# A nanobody against a ribbon-helix-helix protein from Elstera

The starting design was a 119-residue nanobody, modelled with all three CDR loops against its target, a ribbon-helix-helix domain-containing protein from Elstera.

Target sequence: MPTHPDTRPPRRASPLLSDSTLRCQTVRIGTRRTSLRLEPEMWDALETITRLTGRSLPQVMTDIDLYRQQSSLTSAVRVVILKFFRAAALDSAAPPTHWLDSAIRPPRATPPERQRA

Starting nanobody: QVKLQESGGGLVQPGGSLRLSCASSVPDFRDWNLGWYRQAPGKQRELVAGINPFGVPNYADSVKGRFTISRDDAKNTVFLQMNSLTTEDTAVYYCNAKWIYRDEEYSYWGQGTQVTVSS

Backbone model:
Amino acid sequence: MPTHPDTRPPRRASPLLSDSTLRCQTVRIGTRRTSLRLEPEMWDALETITRLTGRSLPQVMTDIDLYRQQSSLTSAVRVVILKFFRAAALDSAAPPTHWLDSAIRPPRATPPERQRA
Amino acid sequence: QVKLQESGGGLVQPGGSLRLSCASSVPDFRDWNLGWYRQAPGKQRELVAGINPFGVPNYADSVKGRFTISRDDAKNTVFLQMNSLTTEDTAVYYCNAKWIYRDEEYSYWGQGTQVTVSS
């Protein structure tokens, strides 16, 4: 028998980047490459965004980087994901490219509307 | 070739119900915005109801609470349940599928189905 039946979990150290649930991928932004570390659910969300809008991941990342101002790229990406899916619920009649453009750009910047039926 | 085929139109008395269906051959149907539009004689075509790829509907004010749009992505079909019909609902109803891919809009229409509400 153990000399100390301690049922408390050990104090959890902060995860090292290599030991976390984050997944690292290299993404292209314009002519450069950078590493981006996101949860698998965030990579899945980006895949959905690219599929619904038809925009490539490099195009999406380049636009996020352009408009993020002083936010980190990782923070800006997470916010864009949140805003995109929020727009799908709240502006449901708009096309997915509109949800993405409004998620990337500041609230006062309104992109021109895309071609209609 | 993409095709949309409406069915379920007909003649109905005021207060009655109809269910429209639209079978679609668009590729990757789950990614498309789907909609029902209607056009009465001498009027412009108007949106009645839409449903996005996440199943979130939107409705024209004139039909809210009476009509329900739904989609069955496994069957590539969009539906419009129309309840409490009035003579003002008389129109040709058109199915529409829209998708924007690489900044190109793809939009396809069915041939329409007549709905007539009269005593």

Residues are numbered sequentially along each chain, not by an antibody scheme. All structures came from models, and every binding effect was predicted from those modelled interfaces rather than measured.

In CDR1, the binder's Asp31 lay against the target's Arg51 and Leu52, forming a salt bridge with the arginine. From CDR2, Phe54 nestled among the target's Thr48, Leu52, Phe85, Ala88 and Trp99. CDR3 reached the target's Gly54, Arg55, Pro95 and Thr97. Each candidate was compared with the parent sequence, the best design up to that point.

## CDR3 and the charged edge

The first candidate put threonine in place of the binder's Ser107, and predicted binding was essentially unchanged. Neither small hydroxyl side chain held a steady contact with the target. A backbone hydrogen bond between the binder's Arg102 and the target's Gly54 disappeared at no evident cost. The parent stayed.

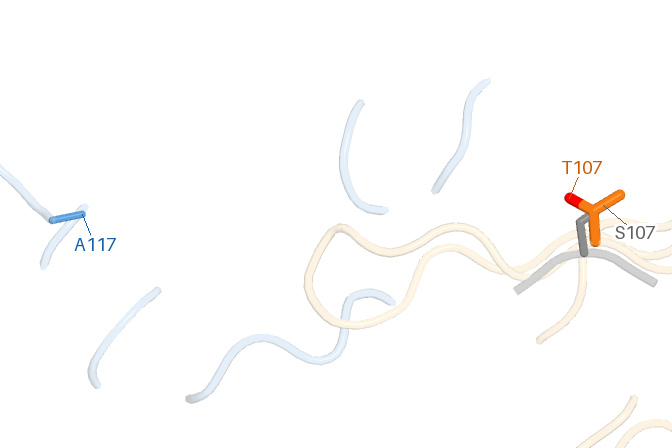
Threonine in place of Ser107 near the target's Ala117, with the old side chain gray, the new one orange and target residues blue. Throughout, dashed lines are the polar contacts of just the one model drawn; the discussion ignores those that don't recur across predictions.

With tryptophan in place of the binder's Asp103, predicted affinity decreased. The aspartate had formed a salt bridge with the target's Arg55, which a bulky, neutral ring cannot do. That loss may explain why the model found no reliable pose.

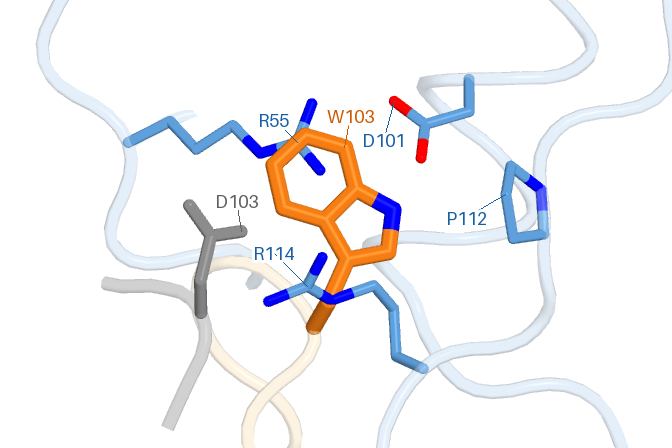
Tryptophan in place of Asp103, laid onto the parent's pose, with the target's Arg55, Asp101, Pro112 and Arg114.

Glutamate in place of the binder's Arg30 was expected to hurt. Arg30 sat near the target's Arg51, positive beside positive, so reversing the charge looked attractive on paper. Yet the candidate could not be placed with confidence, and the contacts do not say why.

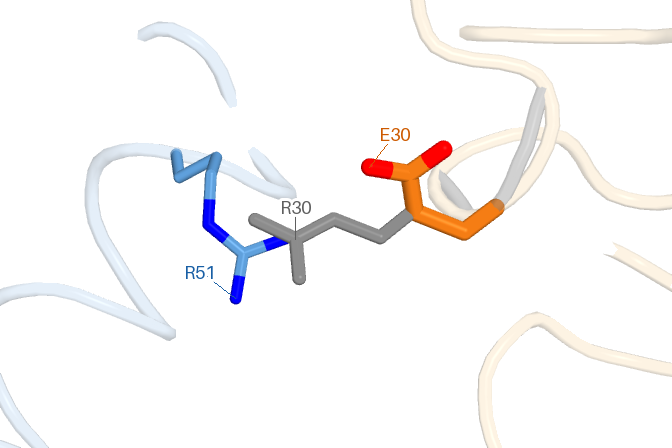
Glutamate in place of Arg30, overlaid on the parent's pose beside the target's Arg51.

Isoleucine in place of the binder's Trp99 reduced predicted binding. This CDR3 tryptophan had only grazed the target's Arg51 and Leu52, too little contact to explain why the pose became uncertain with a branched aliphatic residue.

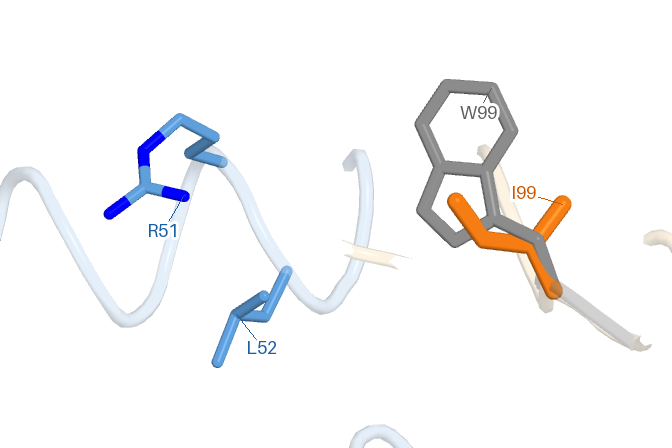
Isoleucine in place of the binder's Trp99, overlaid on the parent's pose near the target's Arg51 and Leu52.

## CDR2 and the flanking loops

Predicted binding was weaker with valine in place of the binder's Asn58. The asparagine had rested against the target's Ala93, and valine gave no dependable pose. A polar amide may suit this spot beside a target loop better than a branched hydrocarbon.

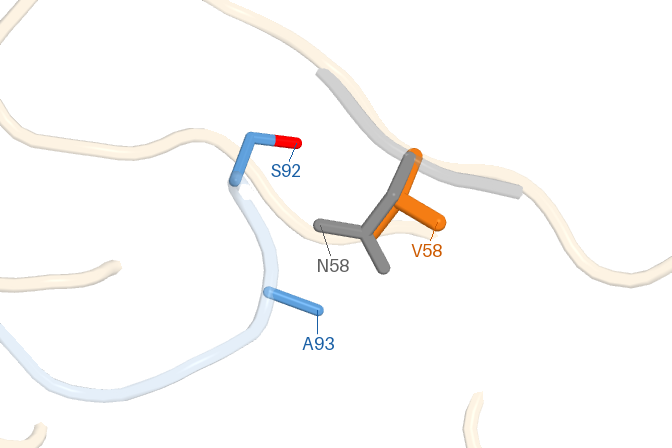
Valine in place of Asn58, with the target's Ser92 and Ala93.

Serine in place of the binder's Pro53 lowered predicted affinity. The proline ring had pressed against the target's Leu52, while the serine candidate had no convincing placement. Serine offers less nonpolar surface and a freer backbone, and either could matter.

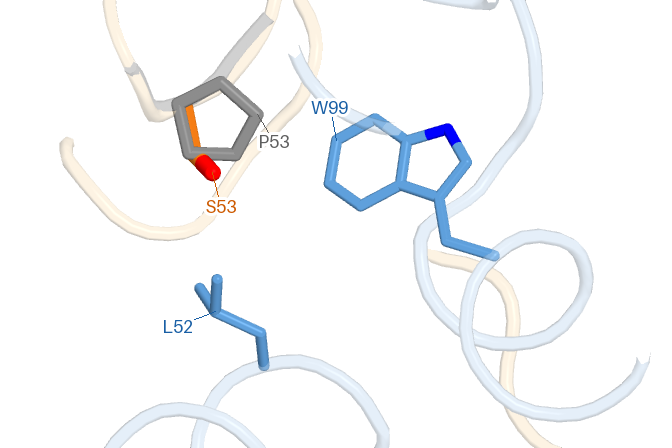
Serine in place of Pro53, set on the parent's pose with the target's Leu52 and Trp99.

Lysine in place of the binder's Arg30 left predicted binding about the same. It kept a positive charge near the target's Arg51, which the model evidently tolerated, although the backbone hydrogen bond from the binder's Arg102 to the target's Gly54 dropped out. Arginine was retained.

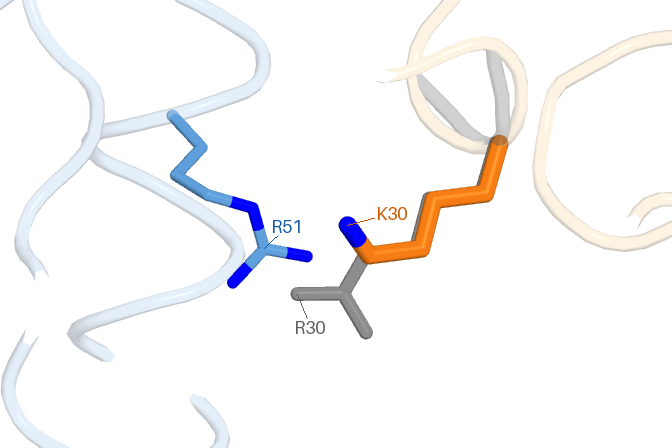
Lysine in place of Arg30 beside the target's Arg51, with the parent laid onto the new pose.

Tyrosine in place of the binder's Pro57 was expected to hurt binding. The proline had only brushed the target's Ser92, yet the pose became unreliable without it. Its ring may help shape CDR2.

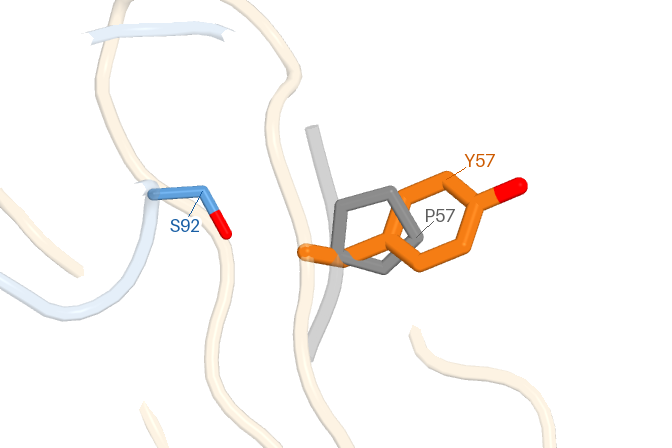
Tyrosine in place of Pro57, overlaid on the parent's pose near the target's Ser92.

In CDR3, tyrosine in place of the binder's Glu105 weakened predicted binding. The glutamate had no lasting target contact, so no lost interaction accounts for the doubtful pose that followed.

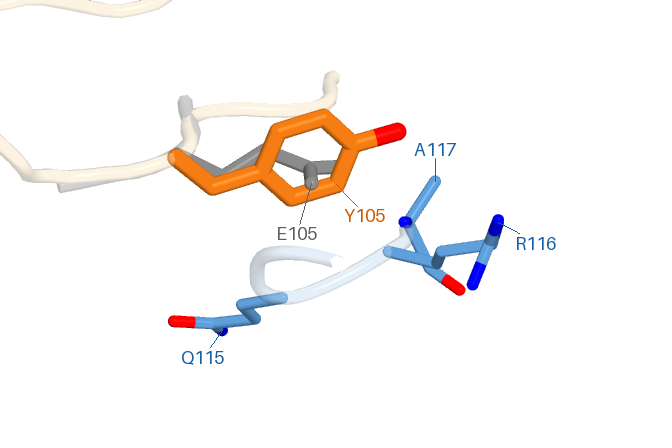
Tyrosine in place of Glu105, set on the parent's pose with the target's Gln115, Arg116 and Ala117.

Back in CDR2, leucine in place of the binder's Pro53 reduced predicted binding. Leucine could in principle supply a nonpolar contact with the target's Leu52, as proline had, but no trustworthy pose emerged. Hydrophobicity alone was apparently not enough.

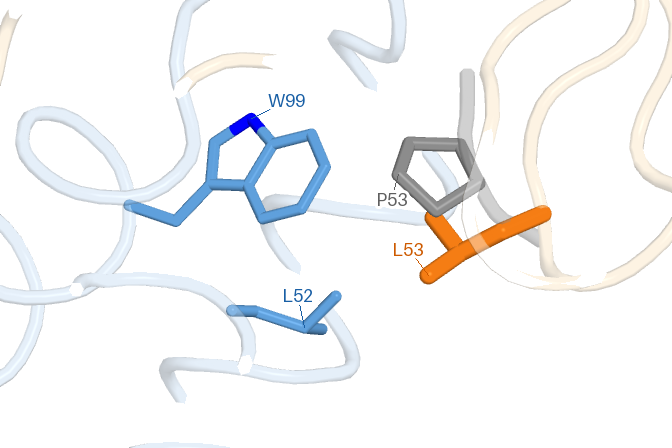
Leucine in place of Pro53, with the target's Leu52 and Trp99.

Predicted affinity fell with tyrosine in place of the binder's Pro53. The compact contact with the target's Leu52 gave way to an uncertain placement. Small polar, aliphatic and aromatic replacements all lacked proline's backbone constraint, a plausible common cause. The starting design remained the parent.

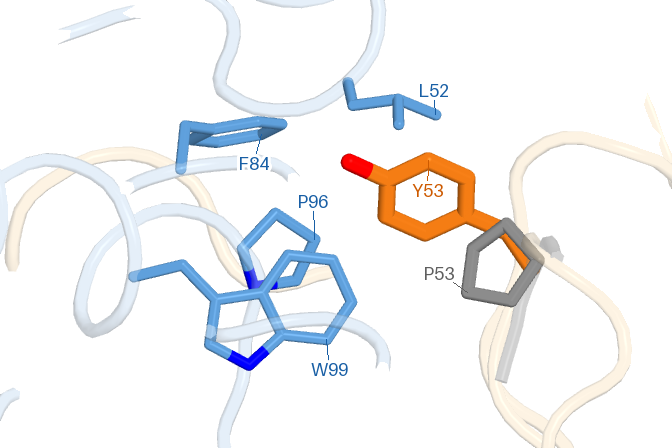
Tyrosine in place of Pro53, overlaid on the parent's pose with the target's Leu52, Phe84, Pro96 and Trp99.

## Beside the target's Ser92 to Pro96 stretch

With glutamine in place of the binder's Asn33, predicted binding was greatly improved. The CDR1 asparagine had only skimmed the target's Ala94, Pro95 and Pro96, whereas glutamine hydrogen-bonded to the backbone of Ala94. One extra methylene probably brought the amide within reach, useful on a stretch where alanine and proline side chains offer no hydrogen-bonding partners. The binder's Arg102 also switched from its backbone to its side chain in bonding to the target's Gly54 backbone. This candidate became the parent.

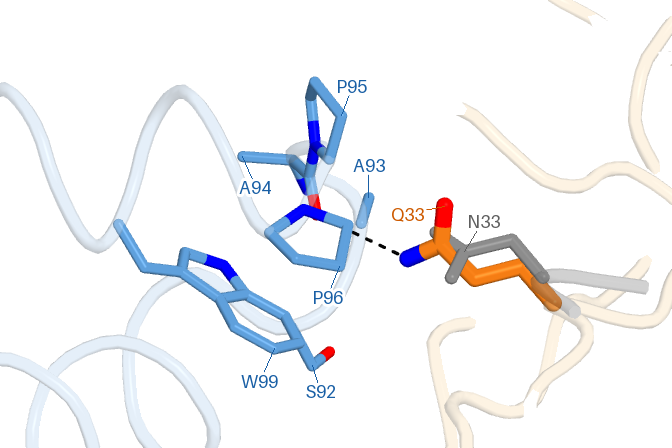
Glutamine in place of Asn33, with the target's Ser92 through Pro96 and Trp99.

Valine in place of the binder's Pro57 decreased predicted affinity. Both residues made only glancing contact with the target's Ser92, so the contacts do not explain the difference. As with tyrosine, losing proline's hold on the loop is a possible reason. Pro57 stayed.

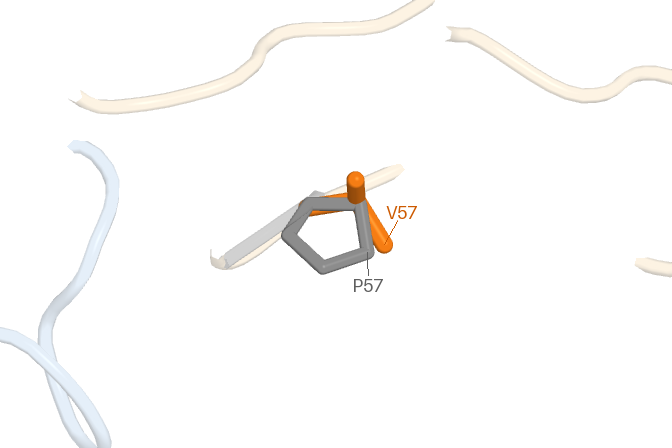
Valine in place of Pro57, with no target residue close enough to be drawn.

## CDR3 opposite the target's Arg51 and Leu52

Phenylalanine in place of the binder's Trp99 increased predicted affinity. The smaller ring grazed the target's Arg51 and Leu52 just as tryptophan had, so no new contact explains the gain. The change was carried forward alongside Gln33.

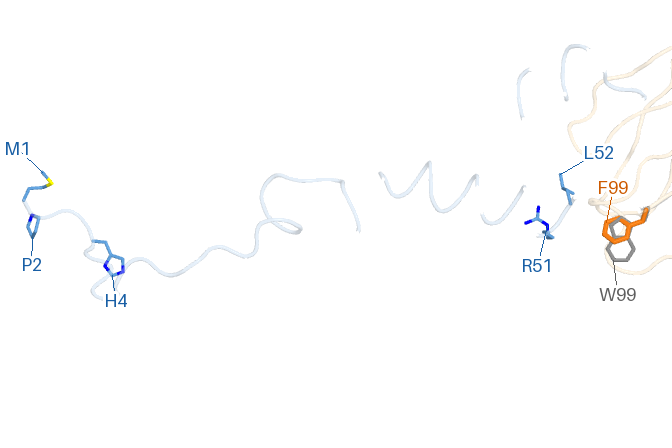
Phenylalanine in place of the binder's Trp99, with the target's Met1, Pro2, His4, Arg51 and Leu52.

Next came glycine in place of the binder's Phe99, and predicted binding was stronger. Glycine made no steady target contact, but the neighboring Ile100 gained the target's Thr53 and left Pro95, while the binder's Tyr101 came off the target's Gly54. Removing the side chain may have let CDR3 settle differently. Smaller was not always better, since isoleucine had been expected to hurt, though that was before Gln33 and its branching may also have mattered. The glycine candidate became the parent.

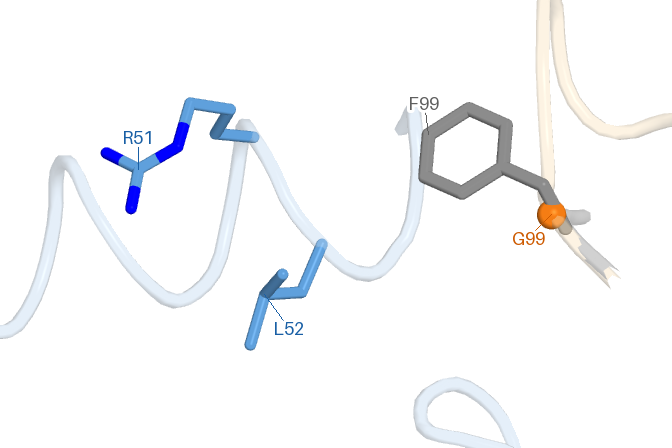
Glycine in place of Phe99, near the target's Arg51 and Leu52.

## The CDR1 and CDR2 face

Methionine in place of the binder's Pro53 sharply reduced predicted binding. Proline had sat against the target's Leu52, and this flexible, nonpolar substitute yielded no credible pose. That again suggested a need for the ring's shape or rigidity.

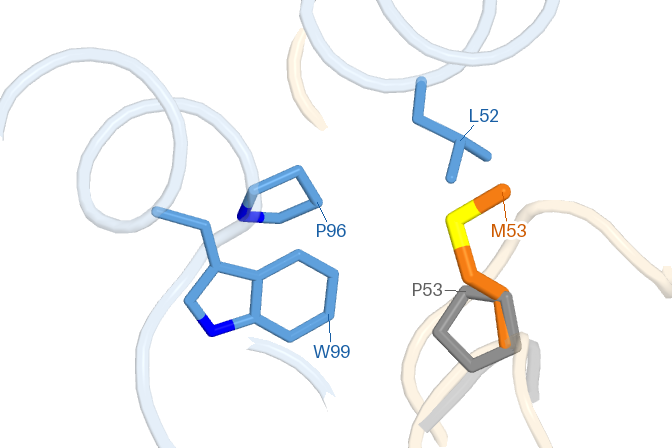
Methionine in place of Pro53, laid onto the parent's pose with the target's Leu52, Pro96 and Trp99.

Asparagine in place of the binder's Gln33 made predicted binding much weaker. In this parent, glutamine hydrogen-bonded to the target's backbone at both Ser92 and Ala94, while asparagine merely skimmed Ala94, Pro95 and Pro96. A hydrogen bond from the binder's Pro57 backbone to the target's Ser92 vanished too. Because the amide group was the same, this reversal pointed to length as the deciding feature.

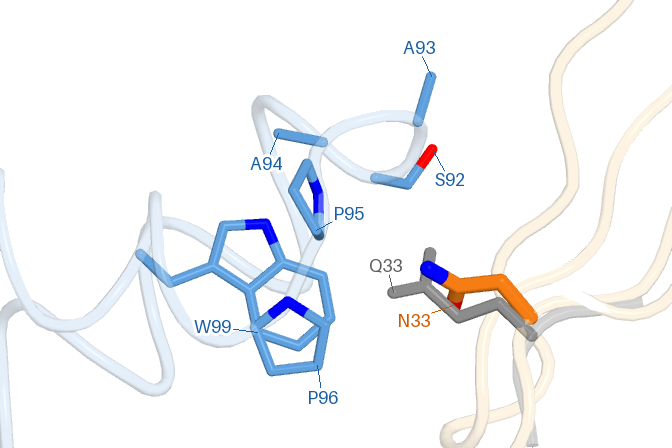
Asparagine in place of Gln33, with the target's Ser92 through Pro96 and Trp99.

Aspartate in place of the binder's Asn52 was expected to hurt severely. The asparagine had hydrogen-bonded to the target's Ala88 backbone and leaned on the target's Trp99, whereas aspartate left the pose unresolved. Although similar in shape, it cannot donate a side-chain hydrogen bond, and it probably put a charge in largely nonpolar surroundings.

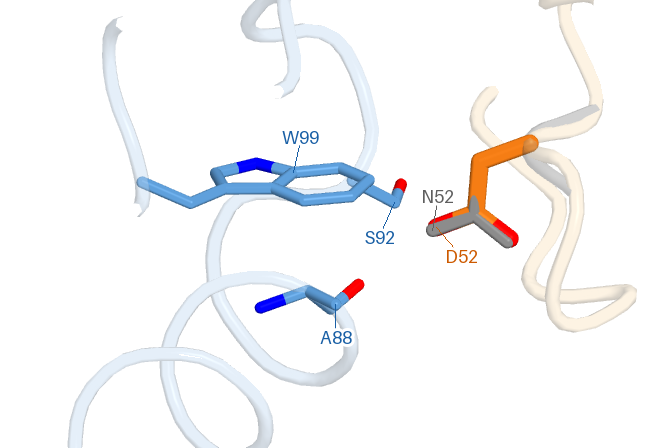
Aspartate in place of Asn52, overlaid on the parent's pose with the target's Ala88, Ser92 and Trp99.

With tryptophan in place of the binder's Val56, predicted affinity decreased. Valine had touched the target's Ala89 and Ser92, and tryptophan lay on Ala88 and Ala89 instead. The binder's Gln33 and Phe54 gained contacts with the target's Trp99 and Phe84, respectively, but the bulky ring may have disturbed the fit. Valine was kept.

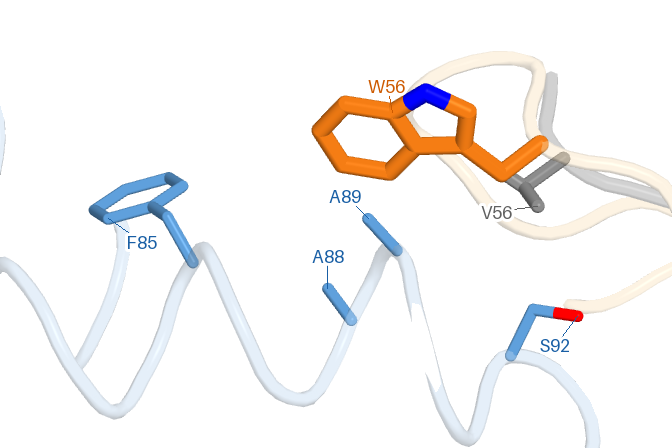
Tryptophan in place of Val56, with the target's Phe85, Ala88, Ala89 and Ser92.

## What this target wants

The best design carried glutamine in place of Asn33 and glycine in place of the binder's Trp99. Its modelled interface was confident, and its predicted binding was far stronger than the starting design's.

Final nanobody: QVKLQESGGGLVQPGGSLRLSCASSVPDFRDWQLGWYRQAPGKQRELVAGINPFGVPNYADSVKGRFTISRDDAKNTVFLQMNSLTTEDTAVYYCNAKGIYRDEEYSYWGQGTQVTVSS

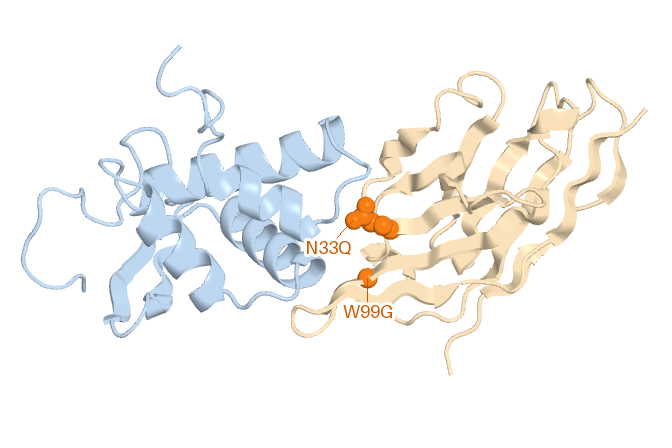
The final complex, with the target pale blue, the binder pale orange and the side chains that differ from the start as orange spheres.

The predictions favor neutral amides that can reach the target's backbone: the binder's Gln33 for Ser92 and Ala94, and Asn52 for Ala88. Around them, they favor prolines at binder positions 53 and 57, compact valine at 56 and asparagine at 58. In CDR3, they prefer glycine at 99, with Ile100 against the target's Thr53 and Thr97.

The binder's Phe54, set in the target's largely hydrophobic patch, and Asp31, paired with the target's Arg51, also carried the final interface, though neither was varied.

The predictions argue against shortening Gln33, putting an acid at binder position 52 or 30, replacing either CDR2 proline, or adding large aromatics at 56, 103 or 105. Even a residue with little visible contact could shift predicted binding.